# Reviewing mutations in a minibinder against MioC

The target is the FMN-binding protein MioC from Gammaproteobacteria: MSSIQVIAGSMLGSSEYVAEAAADVLETAGHDVQLHLKPVFDELPVEGQIWLICTSTSGTGELPDNIKTFAENVDDTNKDLSTLKFAIIGLGDSSYVDSYCHGALIMETLLLSKNSQQIVDKFLIDARETDSEAEDKAEDWVQENIGKF

The starting design is a 93-residue minibinder: NEKEELKEIEERIELLKEYYDKIIKLLDYYIEKKKEEDPKLIKEVTKEIKELKKLFDKFSKKPTKESVKEMKEVNKKLLAILRRLRGGEYEYD

The two are predicted to dock like this:
Amino acid sequence: MSSIQVIAGSMLGSSEYVAEAAADVLETAGHDVQLHLKPVFDELPVEGQIWLICTSTSGTGELPDNIKTFAENVDDTNKDLSTLKFAIIGLGDSSYVDSYCHGALIMETLLLSKNSQQIVDKFLIDARETDSEAEDKAEDWVQENIGKF
Amino acid sequence: NEKEELKEIEERIELLKEYYDKIIKLLDYYIEKKKEEDPKLIKEVTKEIKELKKLFDKFSKKPTKESVKEMKEVNKKLLAILRRLRGGEYEYD
Repeated sequence: MSSIQVIAGSMLGSSEYVAEAAADVLETAGHDVQLHLKPVFDELPVEGQIWLICTSTSGTGELPDNIKTFAENVDDTNKDLSTLKFAIIGLGDSSYVDSYCHGALIMETLLLSKNSQQIVDKFLIDARETDSEAEDKAEDWVQENIGKF
Repeated sequence: NEKEELKEIEERIELLKEYYDKIIKLLDYYIEKKKEEDPKLIKEVTKEIKELKKLFDKFSKKPTKESVKEMKEVNKKLLAILRRLRGGEYEYD
């Protein structure tokens, strides 16, 4: 049993649905799960936590607006994040070669720069599929890696 | 408990309304942009969007768990239409 903070970065709700699906699997597995749809860094626990970040990419290769300030605060923090564990689900569109899942890459690079522990390789979902397929893929991936959480 | 549950439902409905408003604005934009290029597609999606708007309005008036679920499904279907119009752009602004 772990304490897991699921964080959604979404402009239109797609990554929110993925985050909810992933959170449901983790909760059913017996973990203590909290979902953050408008995350505020100062309100998120760090000690003894796993962060699961589910984020899309804007068309310019940036983070969705709802987590830009969150990421800036993570970058600026004086807190020691080295004991924080994390995993990432990224949503992107492979037709945008230069920016494909770049939001996930930003968050991965940021947390690694803070010496946080990535517990599993990031999972990338191609947006050319429907939103319901994305949720199913996220559920399957969390289930396949349930031992890492 | 019933008070906390109702508050959570109402907050969730408000967030779904925020996403809905953004999605509708983008759909309106792309429908205008594309209606000369592919009038058959525009006719089809306009009919579908009209029905989805009716469902969203119906459920948005009832603060229940069922309404949250149905409004989420409507938003997912509207996003699928947006994807068809944009040519696969997933998380755009």

The site centres on the target loop carrying M11 and L12 and the adjoining helix with E16, Y17 and E20. Target L37 and K38 flank it, and further loops around S56, Y96 and A127 lie nearby. The binder engages through helix 1, helix 3 and its C-terminal tail, surrounding target L12 with mostly nonpolar contacts and forming salt bridges farther out.

All structures and effects on binding described here come from computational prediction, not laboratory measurement. Each variant is built on and compared with the template, meaning the best design so far.

## L79F

What L79F does, basically, is leave predicted binding about where it was. Leucine and phenylalanine at this helix 3 position both rest against target L12. Elsewhere, binder R83 loses its salt bridge to target D131 and binder D93 leaves target M11, at no evident net cost. The template keeps leucine.

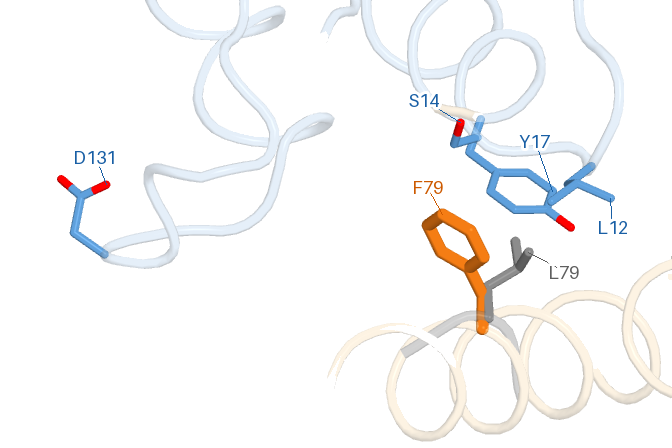
L79F beside target L12, S14, Y17 and D131, with the old side chain gray, the new one orange and target residues blue. Throughout, dashed lines are the polar contacts of just the one model drawn; some don't hold up in repeat predictions, and the text doesn't count them.

## K76Y

K76Y weakens predicted binding. On helix 3, lysine lies against target Y17 and forms a salt bridge with target E135. Tyrosine keeps the Y17 contact, reaches target D131 and hydrogen-bonds to E135, but carries no charge. Binder K72 also loses its bridge to target E20, so the added packing may not repay the lost charge pairs.

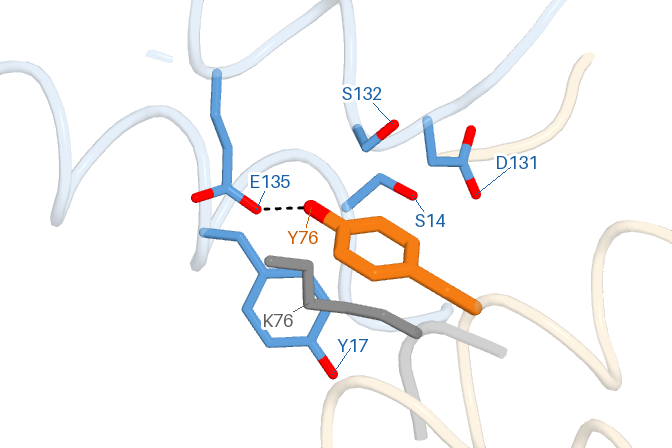
K76Y with target S14, Y17, D131, S132 and E135.

## L15I

Of the template and the L15I variant, the better predicted binder is the variant. Leucine on helix 1 contacts target L37, whereas isoleucine meets both L37 and K38. Branching closer to the backbone probably suits the surface these two form. L15I is carried forward.

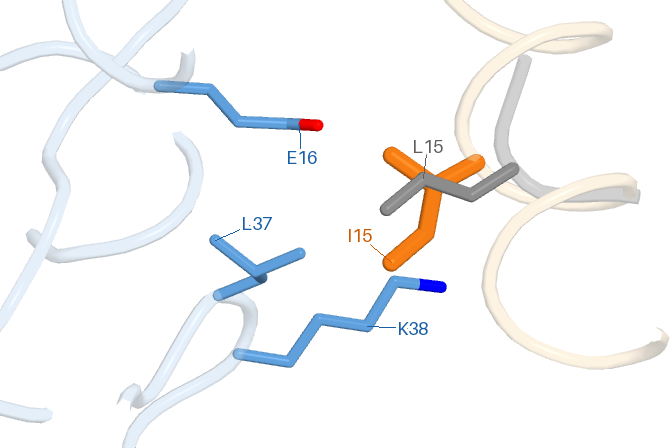
L15I with target E16, L37 and K38.

## L16E/E18Q

The L16E/E18Q variant is predicted to bind more weakly than the template. On helix 1, binder L16 only grazes target Y17. Glutamate there hydrogen-bonds to that tyrosine but brings negative charge near target E16. E18Q removes a salt bridge to target K38, and the bridge from binder R83 to target D131 also goes. Either mutation could be responsible, and neither is kept.

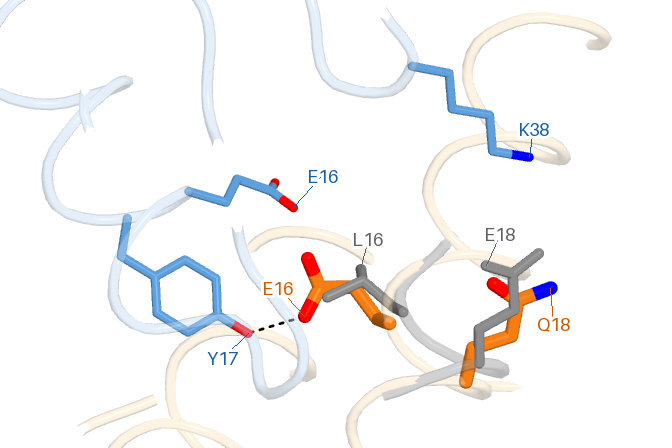
L16E/E18Q with target E16, Y17 and K38.

## I15R/Y90Q

Together, I15R/Y90Q leaves predicted binding essentially as it was. Arginine trades contact with target K38 for a salt bridge to target E16, while binder R12 leaves target L37. In the tail, Q90 makes a backbone hydrogen bond to target Y96, and binder D93 gains a bond to the backbone of target S14. Gains and losses may cancel, and the template stands.

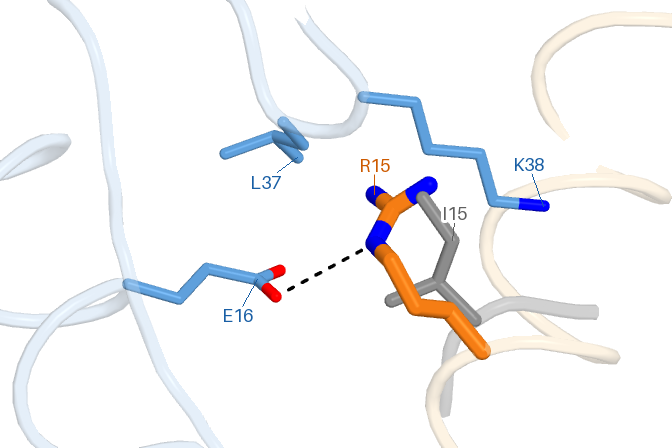
I15R with target E16, L37 and K38.

## Y90S

Y90S improves predicted binding. Tyrosine hardly reaches target L12, while serine allows a backbone hydrogen bond to target Y96. Binder D93 also gains contacts with target S15 and S56. A small residue may help the tail settle, though Q90 makes the same backbone bond in a variant with no net gain. Y90S joins the template.

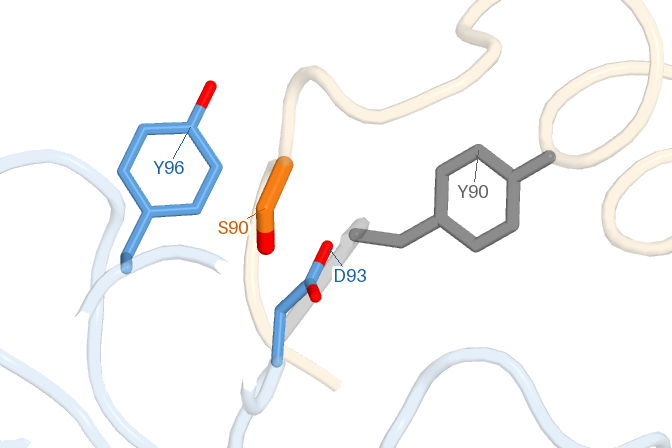
Y90S with target D93 and Y96, the old binder overlaid on the new pose.

## D93M

Between the template and D93M, neither is clearly the better predicted binder. The binder's terminal aspartate hydrogen-bonds to target S10, S56 and the backbone of M11, L12, S14 and S15. Methionine makes no lasting contact, and binder S90 loses its bond to target Y96. The contacts do not explain why this costs so little. Aspartate stays.

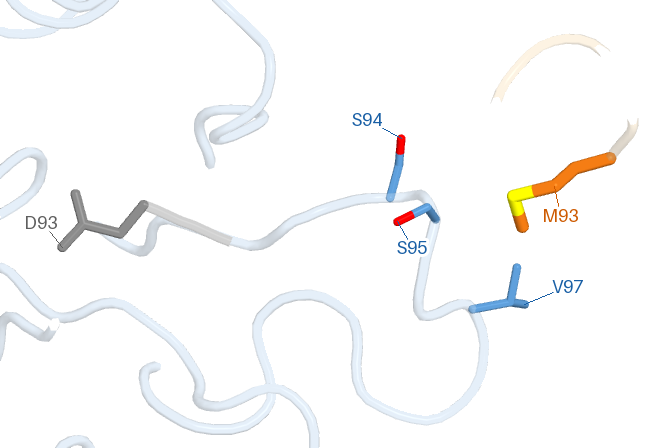
D93M with target S94, S95 and V97, the old binder overlaid on the new pose.

## L79W

With L79W, the binder is expected to bind far more weakly than the template. Tryptophan retains the contact with target L12 and adds target S14. Since phenylalanine is tolerated in the starting design, the larger double ring may exceed the available room.

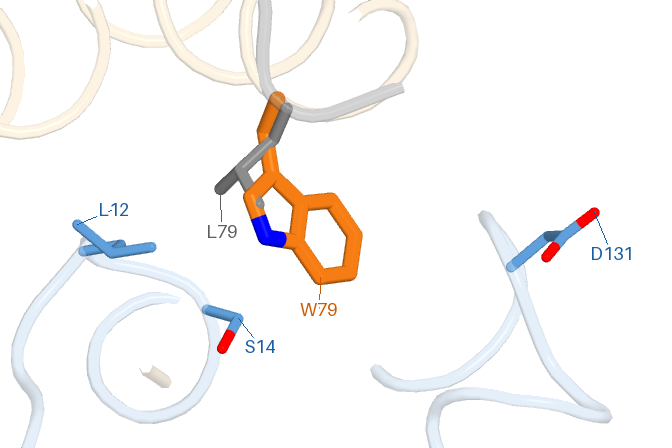
L79W with target L12, S14 and D131.

## E18W

What E18W does is sharply reduce predicted binding. The salt bridge to target K38 disappears, tryptophan finds no stable partner, and binder D93 loses its bond to the backbone of target L12. Along with L16E/E18Q, this suggests that the negative charge at position 18 matters.

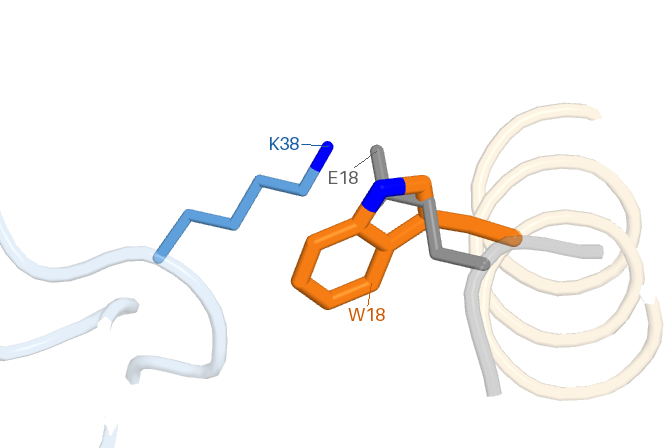
E18W with target K38.

## L16V

L16V greatly weakens predicted binding. Leucine only brushes target Y17, and valine has no consistent target contact, a difference too small to explain the result. Valine's lower helix propensity or altered packing within the binder could contribute.

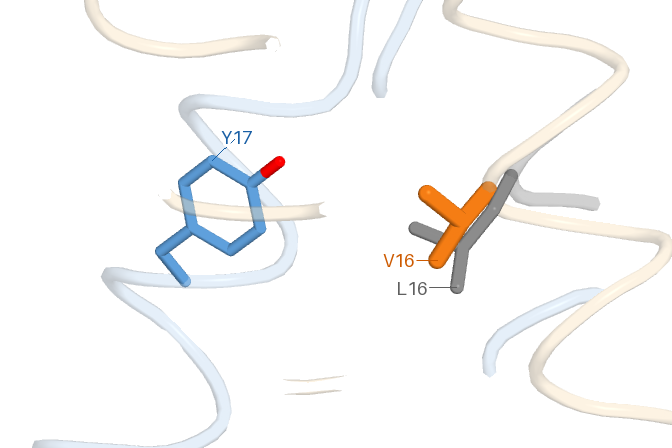
L16V with target Y17.

## I15V

Of the template and I15V, the template is the better predicted binder. Valine keeps the branching but is one carbon smaller, and packing against target L37 and K38 dwindles to glancing contact with E16 and K38. Isoleucine's extra reach appears useful.

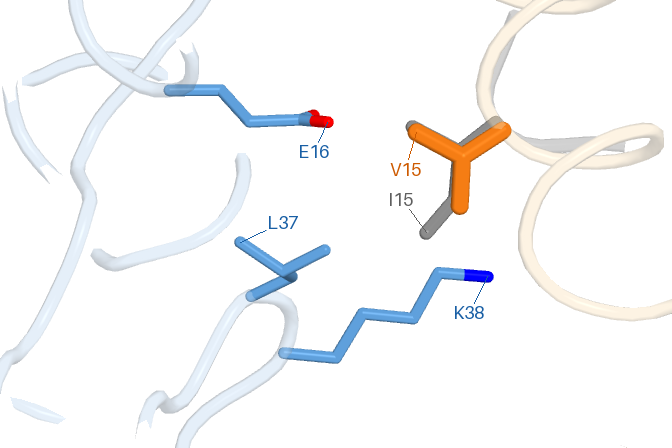
I15V with target E16, L37 and K38.

## I15M

The I15M variant is modelled as binding far more weakly than the template. Methionine still meets target L37 and K38, although binder D93 loses its bond to the backbone of target S15. These contacts hardly account for the drop, but a flexible chain may fit less snugly than isoleucine.

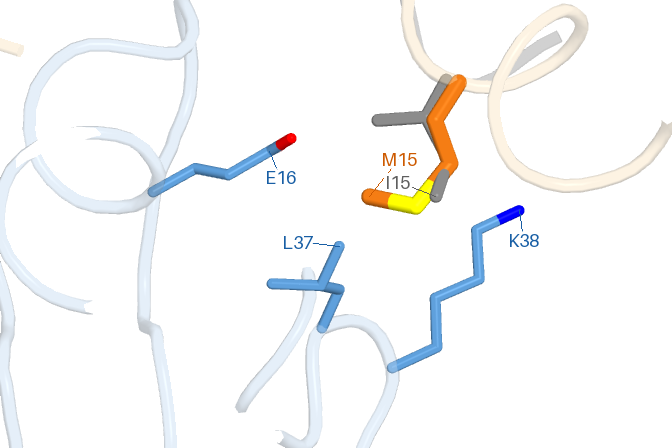
I15M with target E16, L37 and K38.

## Y19D

What Y19D does is boost predicted binding. Tyrosine on helix 1 covers target S10 through G13 and hydrogen-bonds to target E16. Aspartate packs only against target L12 and sits near the like charge of E16, so local contacts do not explain the gain. Binder D93 adds a hydrogen bond to target S14, hinting that less bulk helps the tail. Y19D is carried forward.

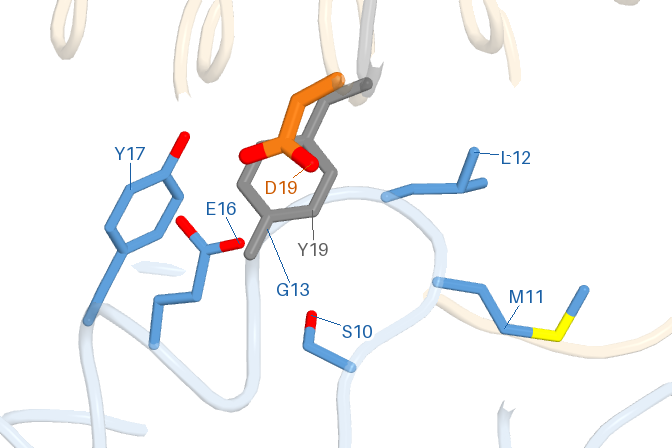
Y19D with target S10, M11, L12, G13, E16 and Y17.

## K22Y

K22Y lowers predicted affinity. Lysine on helix 1 lies against target L12 and hydrogen-bonds to the backbone of target M11. Tyrosine touches both but loses that bond. Binder I23 also leaves target L12, and binder D93 loses its bonds to target S14, suggesting that the ring disturbs its neighbours.

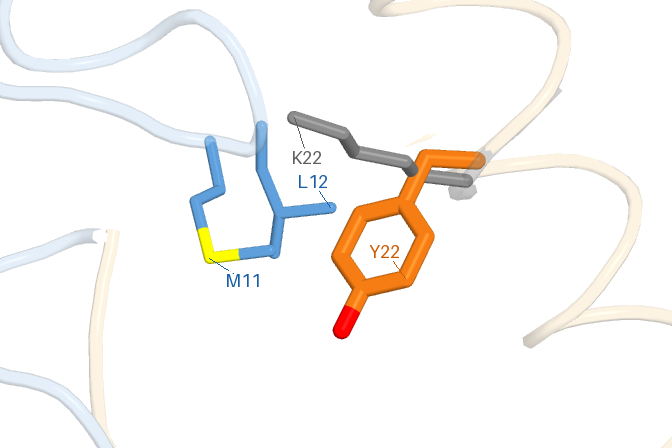
K22Y with target M11 and L12.

## K72I/D93Q

Between the template and K72I/D93Q, the better predicted binder is the variant. On helix 3, isoleucine keeps contact with target Y17 but gives up the salt bridge to target E20.

The pose shifts, and binder residue 93 leaves the target's S10 to S15 segment. As glutamine, it forms backbone-to-backbone hydrogen bonds with target T57, D93 and C101, bonds to G59 and S99, and packs against Y96. Binder R86 and E89 gain hydrogen bonds to target Y96, while binder S90 switches to target D93. The reseated tail plausibly drives the gain, but neither mutation is tested alone. Both are carried forward.

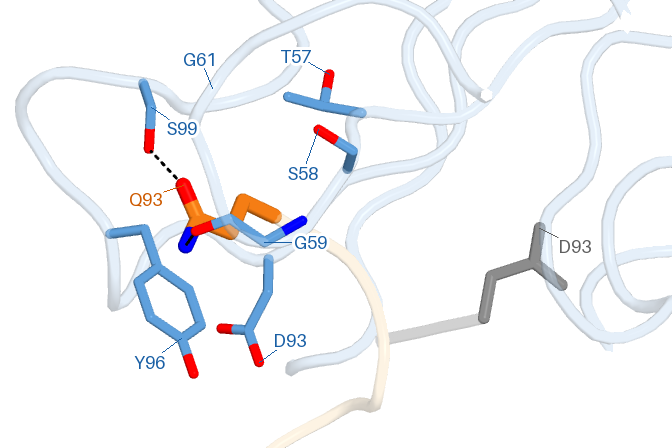
D93Q with target T57, S58, G59, G61, D93, Y96 and S99, the old binder overlaid on the new pose.

## L26R

The L26R variant is predicted to bind more weakly than the template. Arginine on helix 1 still contacts target L12 but puts a charge beside that nonpolar side chain. Binder K76 and R83 gain contacts with target D131, while binder E89, S90 and E91 lose interactions with target Y96, D93 and L12, respectively. The losses in the tail may outweigh the gains.

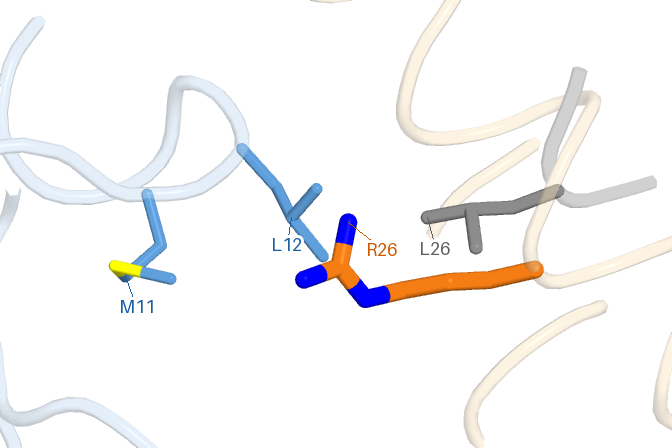
L26R with target M11 and L12.

## G88S

What G88S does is greatly reduce predicted binding. This tail glycine only skims target R128, and serine holds no contact. The pose shifts, breaking the bonds from binder R86 and E89 to target Y96 and from binder S90 to target D93. Glycine probably permits a backbone turn that serine disfavors.

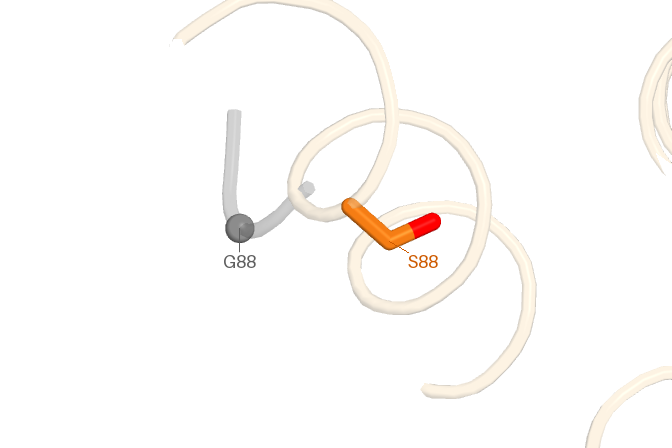
G88S with the old binder overlaid on the new pose and no target residue near enough to draw.

## L15I/Y19D/K72I/Y90S/D93Q

The best design overall has a confidently modelled interface and is predicted to bind far better than the start: NEKEELKEIEERIEILKEDYDKIIKLLDYYIEKKKEEDPKLIKEVTKEIKELKKLFDKFSKKPTKESVKEMIEVNKKLLAILRRLRGGESEYQ

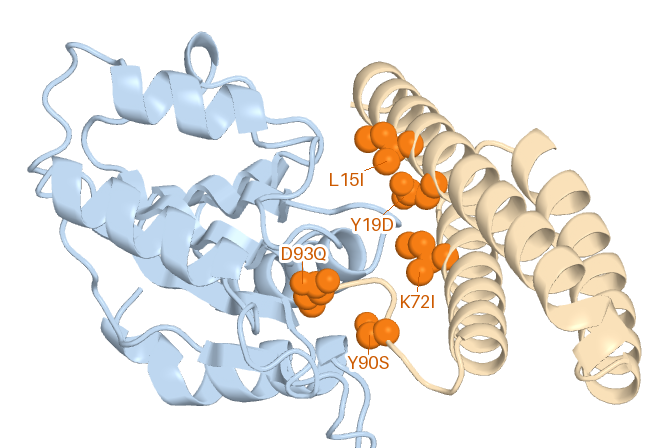
The final complex, with the target pale blue, the binder pale orange and side chains that differ from the start as orange spheres.

The predictions favor moderately sized side chains around target L12: binder I23, L26 and L79, along with K22, and aspartate over tyrosine at position 19. Isoleucine is preferred at binder position 15, against target L37 and K38, while binder I72 and K76 cover target Y17. Salt bridges remain from binder R12 to target E16 and E20, binder E18 to target K38, and binder K76 to target E135.

In the tail, the predictions favor glycine at 88, serine at 90 and, in combination with I72, glutamine at 93 reaching the target loops around T57 and Y96. They disfavor tryptophan at binder positions 18 and 79, tyrosine at 22 and 76, arginine at 26, and valine or methionine at 15. Binder L16 and G88 also look worth preserving, since even modest substitutions there carry large predicted penalties despite minimal target contact.